Biochemist: The target is a DUF86 domain-containing protein, and the binder is a nanobody set against a mostly helical site on it.

The target sequence is: MSRSTPELLSEALVHLELASSYAGVDDLDQLVIDAICMRLSAGIEVLARLDPNARSRLFGGNWQFMWGMRNRIAHGYLMVDSDIVQQTIETDLPDIVRAVKRELSGV

The starting nanobody is: QLQLVESGGGLVQAGGSLRLSCTASGSTYIMGWFRQGPGKEREFVASIITSSGYTYYVDSVKGRFTISRDNAKNTLYLQMNSLKSEDTAVYYCAAASGLLLTSFNHWGKGTRVTVSS

The predicted pose of the binder on its target:
């Protein structure tokens, strides 16, 4: 049986909030950066399993860029630049988490 | 206040080439090009991460368009080759504080590109 939209959103949120929590440490060494990138990639991959209409409603044009972020991680681009990883957590991730949480409370 | 000034737009025949430029007045993390064709919504074309130089393109322009940056001049370029009529649009330079579409928060006024048959 396929997982429901609330189940997928809840699973993605676990990964995304772990990524945010890991970024709270004082020194983002390579182990922490790898862990953050793994959680970001995992969360986005779960969101990719949403029905395309639900995904478009939640993220609109941002989805293309979220999937681009996952691809940059897979090719190692973000893992070598801690400033970009930190910028992603500070600037992008709150908006993604907020959208997921808003959908969960409305379902 | 960050200002972005585009130039290089014009009229060109199908199959031709054109290079757009965008000069930024300050520091940027991510710069990109967007375009808006007649009666269409503005769409993403290409972006570059300033520090690493990594690029990303929409599929419809891959192999034809090249985004690049001259750090010494603080200038973004878009080299457009093999132009098609569907590339006709106002092209906008943009800068972002993050990787998402909604993180593009500084925009130029645009430069018009017309591709005639």
């Amino acid at each position: 049986m396929s997982r429901s939209t609330p189940e997928l959103l809840s699973e993605a949120l676990v990964h995304l909030e772990l990524a945010s929590s890991y970024a709270g440490v004082d020194d983002l060494d390579q182990l922490v950066i790898d862990a953050i990138c793994m959680r970001l990639s995992a969360g986005i991959e779960v969101l990719a399993r949403l029905d395309p209409n639900a995904r478009s409603r939640l993220f609109g044009g941002n989805w293309q860029f979220m999937w681009g972020m996952r691809n940059r991680i897979a090719h190692g681009y973000l893992m070598v630049d801690s400033d970009i990883v930190q910028q992603t957590i500070e600037t992008d991730l709150p908006d993604i988490v907020r959208a997921v949480k808003r959908e969960l409370s409305g379902v | 206040q960050l200002q972005l000034v585009e130039s290089g737009g014009g009229l060109v025949q199908a199959g031709g080439s054109l290079r757009l430029s965008c000069t930024a007045s300050g520091s940027t993390y991510i710069m990109g090009w967007f375009r808006q064709g007649p009666g269409k919504e503005r769409e993403f074309v290409a972006s570059i991460i300033t520090s690493s130089g990594y690029t990303y393109y929409v599929d419809s322009v891959k192999g034809r368009f090249t985004i690049s940056r001259d750090n010494a001049k603080n200038t973004l370029y878009l080299q457009m080759n093999s132009l098609k009529s569907e590339d006709t649009a106002v092209y906008y330079c943009a800068a972002a504080s993050g990787l998402l579409l909604t993180s593009f928060n500084h925009w130029g006024k645009g430069t018009r590109v017309t591709v005639s048959s």

Numbering runs sequentially along each chain, not by an antibody scheme. How do the two meet?

Structural biologist: Every structure and effect here comes from computational prediction rather than measurement. The binder's CDR3 loop, from Ser97 to Phe104, lies across the target's hydrophobic Phe65, Met66, Met69 and Ile96 and hydrogen bonds to its Asn62, Gln87 and Asp92. Binder residues around CDR2 reach target Gln64, Tyr77, Asp81 and Ile84.

Biochemist: The first variant is Y29F/T102S/F104Y. What happens?

Structural biologist: Binder Tyr29 grazes target Gln87, Thr102 packs and hydrogen bonds with target Asn62, and Phe104 rests on target Phe65. Together the edits are predicted to strengthen binding greatly, making this the current lead. Phe29 now packs against Gln87, Ser102 keeps the hydrogen bonds, and Tyr104 stays on Phe65. Binder Phe34 and Tyr56 also gain contact with target Phe65 and Arg72, respectively. Broader packing may explain the gain, but no single edit can take the credit.

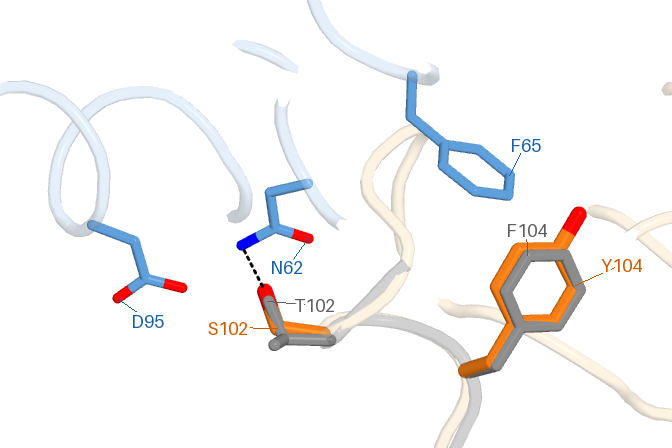
T102S/F104Y beside target Asn62, Phe65 and Asp95, with old side chains gray, new ones orange and target residues blue. Only one of the repeated predictions is pictured each time, with dashes for its possible hydrogen bonds; the text counts only contacts that most of the models share.

Biochemist: What about L101F?

Structural biologist: Leu101 nestles against target Gly61, Asn62 and Phe65, and its backbone hydrogen bonds to Asn62. Predicted affinity decreases sharply, so leucine stays. The variant has no reliable placement on the target, perhaps because a rigid ring fits poorly so close to the helix.

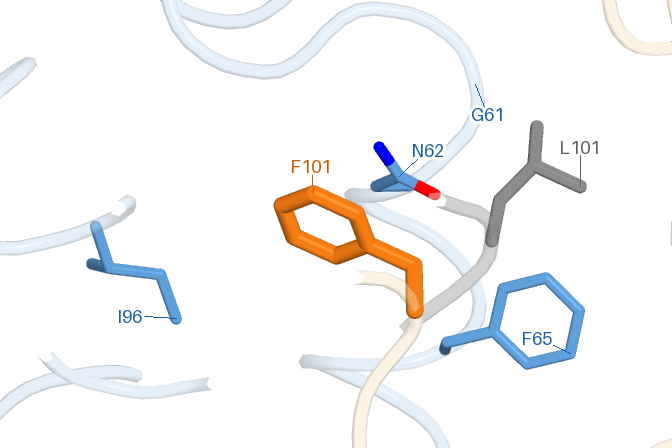
L101F with target Gly61, Asn62, Phe65 and Ile96.

Biochemist: And T50W, in CDR2?

Structural biologist: Thr50 makes no consistent contact with the target. Predicted affinity is essentially unchanged, and the edit is not kept. Tryptophan finds no lasting contact either, which probably explains why its bulk matters so little.

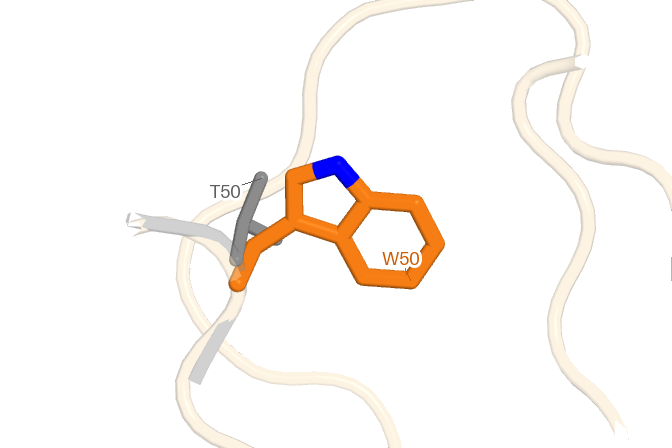
T50W, with no target residue near enough to draw.

Biochemist: How does L101P fare?

Structural biologist: It replaces the leucine lying on target Gly61, Asn62 and Phe65. This is predicted to weaken binding severely, and the current lead stands. No dependable complex emerges. Proline restricts the backbone, lacks an amide hydrogen and has less reach, any of which could unsettle the fit around Asn62.

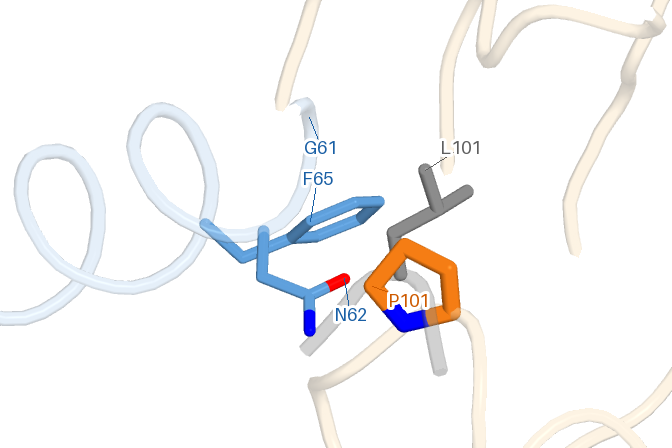
L101P next to target Gly61, Asn62 and Phe65.

Biochemist: What does I30V do in CDR1?

Structural biologist: Ile30 has no stable partner on the target. Predicted affinity increases, and this variant becomes the current lead. Val30 has no partner either, but binder Leu100 gains packing with target Met69. The effect may be indirect, since the contacts at position 30 do not explain it.

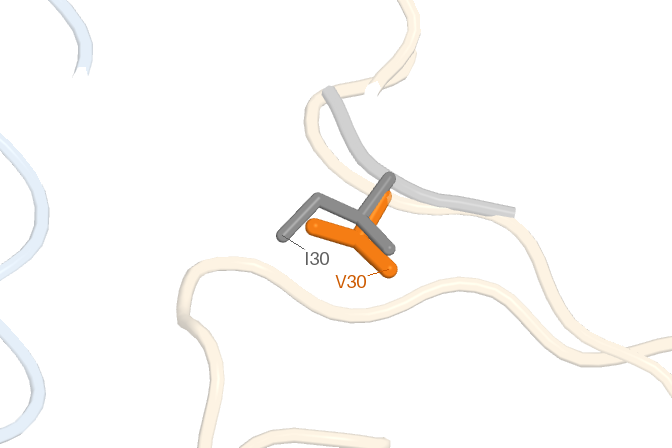
I30V, with no target residue within drawing range.

Biochemist: Next is S51W/Y54E/L99R.

Structural biologist: Ser51 brushes target Asp81 and Ile84, and Tyr54 lies against target Val80. Leu99 contacts target Met69 and makes a backbone hydrogen bond to target Asp92. The combination is predicted to weaken binding greatly and is dropped. Its position on the target is uncertain. Putting charges at two packing positions could be costly, as could the bulky tryptophan, but their effects cannot be separated.

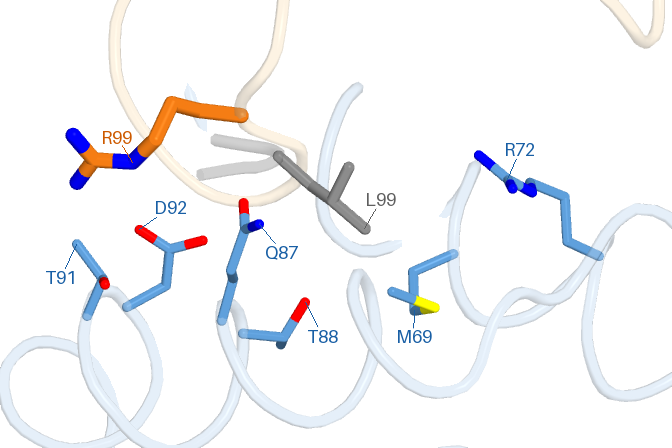
L99R among target residues including Met69, Arg72 and Asp92.

Biochemist: What about S103R?

Structural biologist: Ser103 hydrogen bonds to target Asp92. With arginine, predicted affinity decreases steeply, so serine remains. No trustworthy arrangement is found. Although arginine could in principle pair with aspartate, the spacing probably suits a short hydroxyl side chain better.

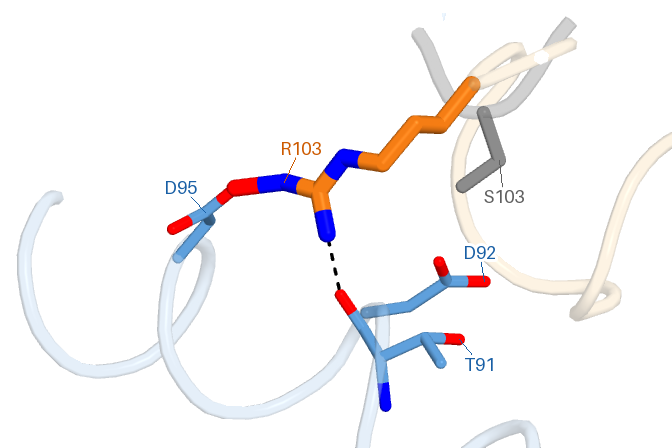
S103R near target Thr91, Asp92 and Asp95.

Biochemist: Then L101P comes up again.

Structural biologist: The current lead now carries Val30, and Leu101 still meets target Gly61, Asn62 and Phe65. Again there is a large decrease in predicted affinity, and the edit is discarded. The complex remains unresolved, suggesting that Val30 does nothing to accommodate proline.

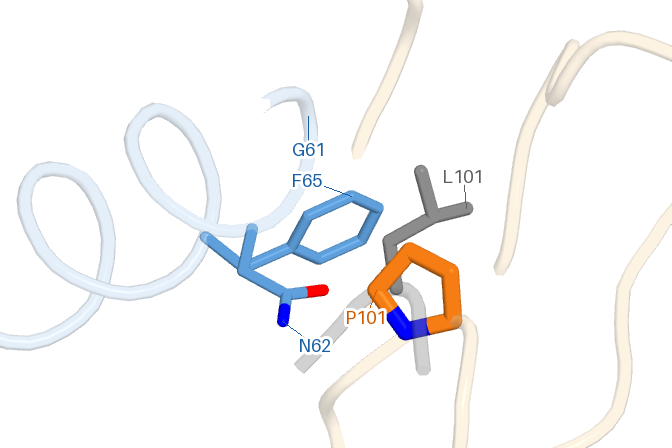
L101P alongside target Gly61, Asn62 and Phe65.

Biochemist: And S102D, one position along?

Structural biologist: Ser102 holds target Asn62 through backbone and side-chain hydrogen bonds. Aspartate is predicted to weaken binding markedly and is not adopted. There is no reliable structure to inspect, but repulsion from the target's nearby Asp95 is a plausible cause.

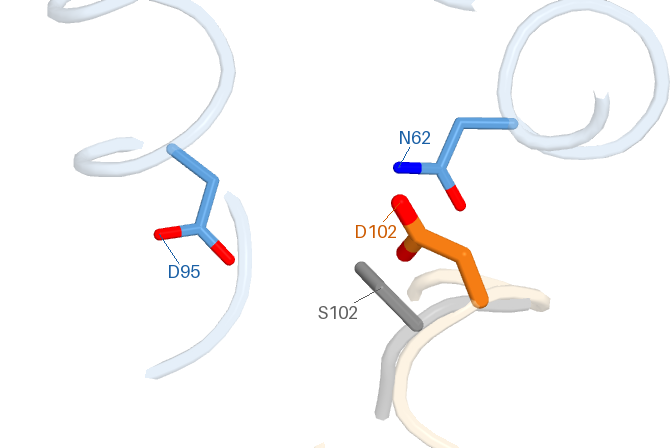
S102D laid onto the earlier design's pose, with target Asn62 and Asp95.

Biochemist: What happens with L101V?

Structural biologist: Leucine's side chain spans target Gly61, Asn62 and Phe65. Predicted affinity decreases greatly, leaving the current lead in place. Val101 keeps the backbone hydrogen bond to Asn62 but loses the packing, and binder Leu100 loses target Phe65 and Met66. Binder Tyr54 shifts from target Val80 to Arg72, while binder Tyr56 picks up Phe65. Valine seems too short to seat this part of the loop.

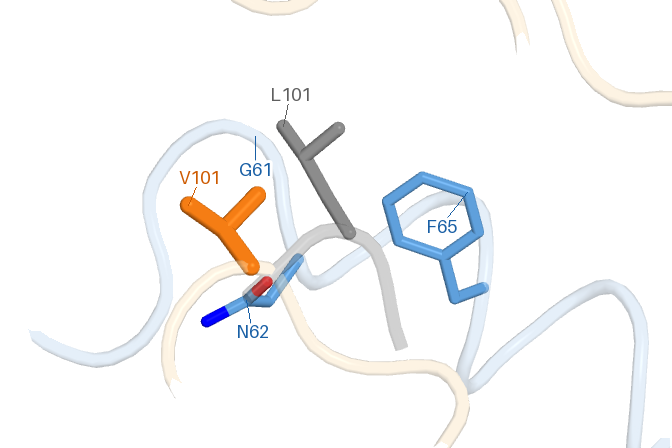
L101V facing target Gly61, Asn62 and Phe65.

Biochemist: How about S97G/L101D/S102A?

Structural biologist: Ser97 makes backbone hydrogen bonds to target Gln87 and Thr91. Leu101 covers the target patch around Phe65, and both it and Ser102 bond to target Asn62. These edits are predicted to weaken binding drastically, and none is kept. No clear binding geometry results. A charge on a hydrophobic patch, a lost hydroxyl and a looser backbone could all contribute.

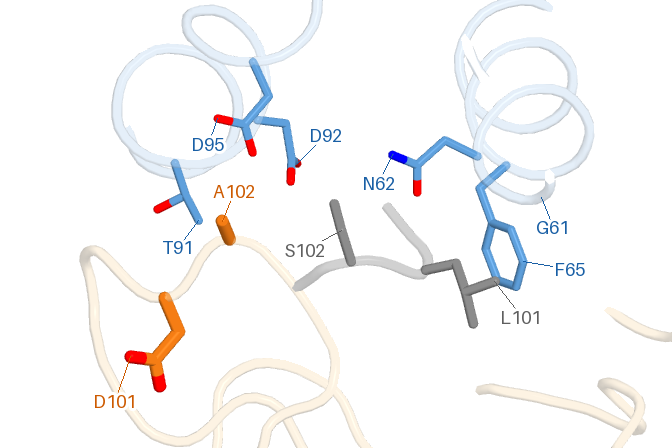
L101D/S102A laid onto the earlier design's pose, with target residues including Asn62, Phe65 and Asp95.

Biochemist: And S47T/L100I/L101V?

Structural biologist: Ser47 only skims target Arg72. Leu100 sits among target Asn62, Phe65, Met66, Met69, Asp92 and Ile96, with Leu101 beside it on Phe65. Predicted affinity decreases heavily, so the variant is set aside. It cannot be placed with confidence. All the new residues branch next to the backbone, which may hinder the fit, but L101V is already damaging alone, so this says little about the other two.

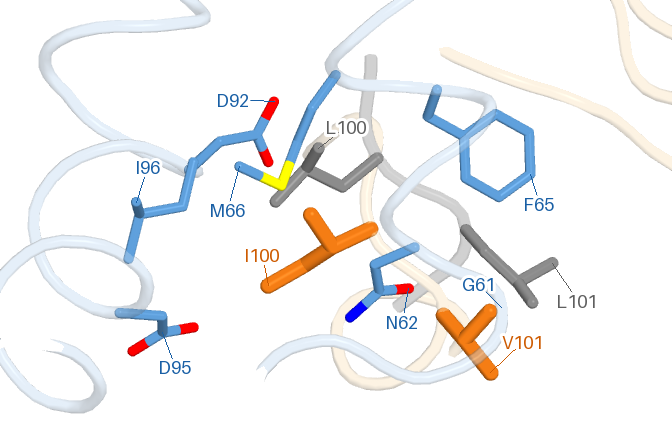
L100I/L101V amid target residues including Asn62, Phe65, Met66 and Ile96.

Biochemist: What comes of F29H/S52L/L99N?

Structural biologist: Phe29 leans on target Ile84 and Gln87, Ser52 just reaches that same Ile84, and Leu99 lies on target Met69. The set is predicted to weaken binding by a wide margin and goes no further. Its contacts are too uncertain to read. Making two hydrophobic contact residues polar may be responsible, though no edit is isolated.

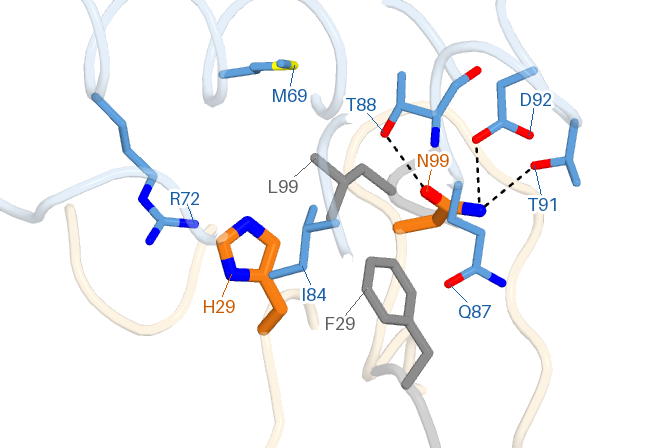
F29H/L99N with target residues including Met69, Ile84 and Gln87.

Biochemist: What about A96G, at the base of CDR3?

Structural biologist: Ala96 has no persistent contact with the target. The edit is predicted to strengthen binding and joins the current lead. Gly96 makes no steady contact itself, but binder Tyr56 gains a hydrogen bond to target Asn71. Removing the methyl group may let the loops settle differently.

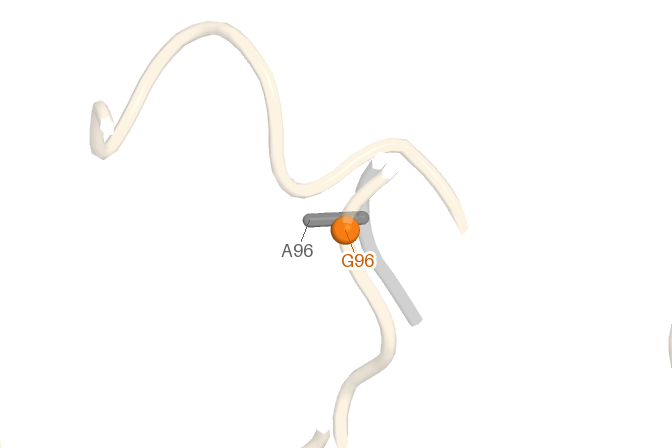
A96G, with no target residue close enough to show.

Biochemist: Next comes S47E.

Structural biologist: In the current lead, Ser47 hydrogen bonds to target Arg72. A large decrease in predicted affinity follows, and serine is retained. The variant finds no convincing placement. A salt bridge looks possible on paper, but there may be too little room for glutamate.

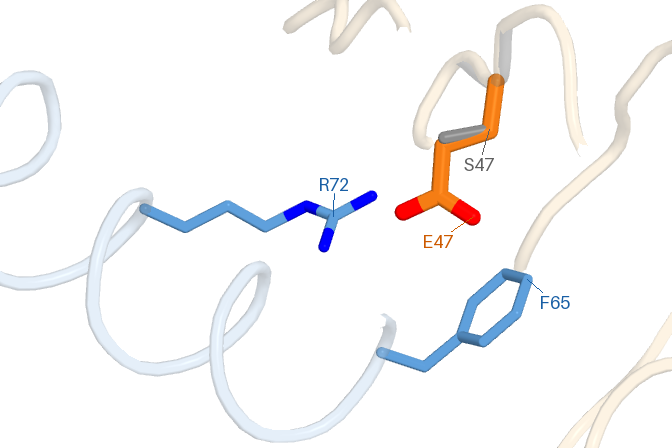
S47E laid onto the earlier design's pose, near target Phe65 and Arg72.

Biochemist: How does Y56Q compare?

Structural biologist: Tyr56 lies over target Gly68 and Arg72 and hydrogen bonds to target Asn71. Predicted affinity holds about level, and the current lead keeps tyrosine. Gln56 exchanges those contacts for a hydrogen bond to Arg72, which may roughly compensate.

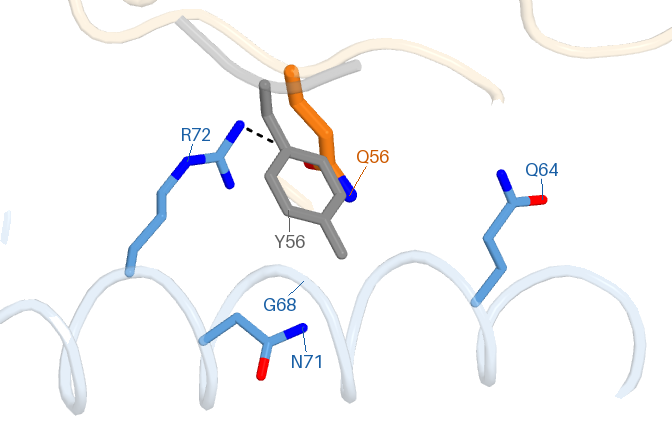
Y56Q beside target Gln64, Gly68, Asn71 and Arg72.

Biochemist: And I49Y?

Structural biologist: Ile49 presses against target Ile84. Tyrosine is predicted to weaken binding greatly, so it is not carried forward. Tyr49 still contacts Ile84, but the bond between binder Tyr56 and target Asn71 disappears. That loss alone is an unlikely explanation, since Y56Q tolerates it. The larger ring may shift this side of the interface.

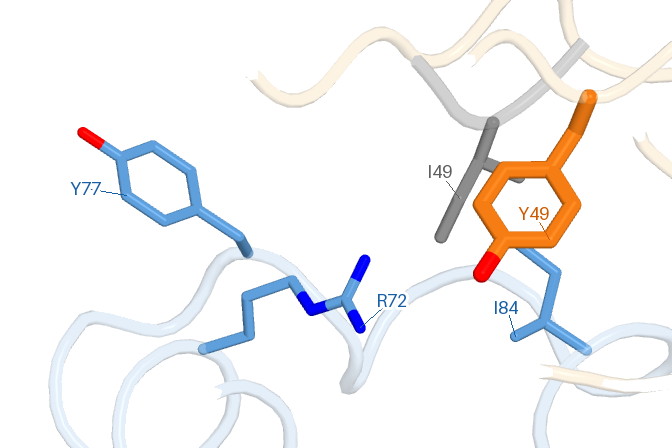
I49Y with target Arg72, Tyr77 and Ile84.

Biochemist: What does L99Y do?

Structural biologist: Leu99 now touches target Met69 and Arg72, with its backbone bonded to target Asp92. Predicted affinity decreases, and leucine stays. Tyr99 keeps those contacts, adds target Phe65 and Gly68, and hydrogen bonds to Arg72. However, binder Ser47 loses its bond to Arg72, and binder Tyr56 its bond to target Asn71. The ring seems to gain contacts at its neighbors' expense.

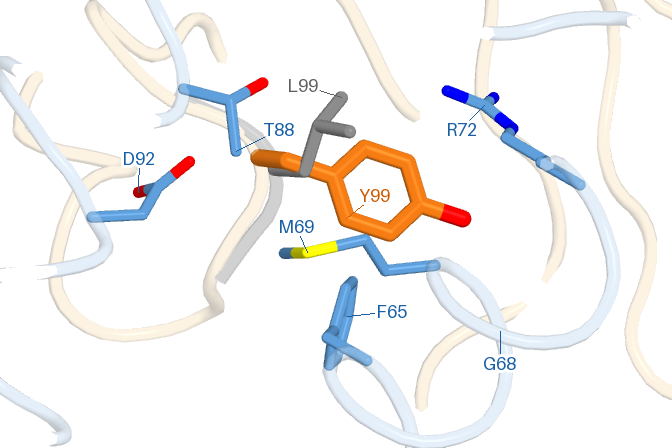
L99Y among target residues including Phe65, Gly68, Met69 and Arg72.

Biochemist: What about S102F?

Structural biologist: Ser102 still bonds to target Asn62 through backbone and side chain. Phenylalanine is predicted to weaken binding sharply and is rejected. It merely grazes target Asn62 and Asp95, the Asn62 bonds at this position vanish, and binder Tyr56 loses its bond to target Asn71. Together with S102D, this suggests a need for a small, neutral, polar residue.

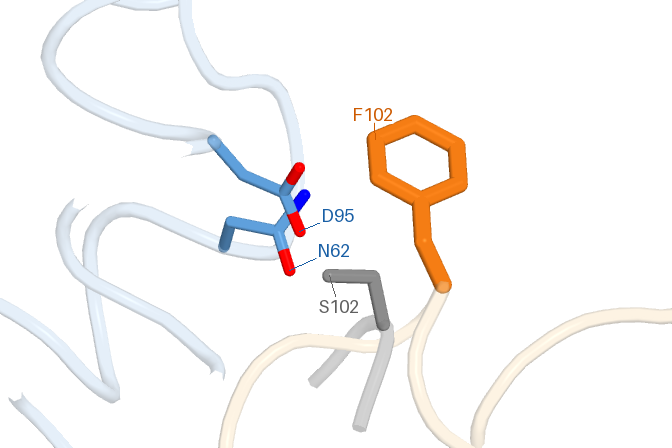
S102F next to target Asn62 and Asp95.

Biochemist: Which design comes out best overall?

Structural biologist: The one carrying Y29F/I30V/A96G/T102S/F104Y. Its predicted affinity is far above that of the start, and its interface is modelled with confidence.

Its sequence is: QLQLVESGGGLVQAGGSLRLSCTASGSTFVMGWFRQGPGKEREFVASIITSSGYTYYVDSVKGRFTISRDNAKNTLYLQMNSLKSEDTAVYYCAAGSGLLLSSYNHWGKGTRVTVSS

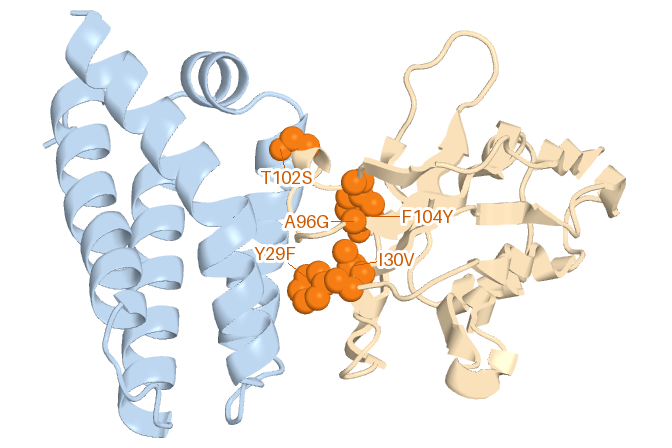
The whole final complex, with the target pale blue, the binder pale orange and side chains that differ from the start as orange spheres.

Biochemist: So what does this target want from a binder?

Structural biologist: The predictions favor a run of leucines in CDR3, with Leu99 on target Met69 and Arg72, Leu100 among target Phe65, Met66, Met69 and Ile96, and Leu101 against target Gly61, Asn62 and Phe65. The evidence is firmest for Leu101, while the case for Leu100 rests mainly on its contacts. Beside them, small hydroxyl side chains are favored, with binder Ser102, Ser103 and Ser47 bonding to target Asn62, Asp92 and Arg72, respectively.

Around that core, binder Phe34, Phe44 and Tyr104 gather on target Phe65, while binder Phe29 and Ile49 cover target Ile84. The smaller Val30 and Gly96 appear to help indirectly, and binder positions 50 and 56 each tolerate the one substitution tried.

The predictions argue against a ring, proline or valine in place of Leu101, tyrosine at binder positions 49 or 99, and charged or bulky replacements for those three serines, even where an opposite charge lies close by on the target.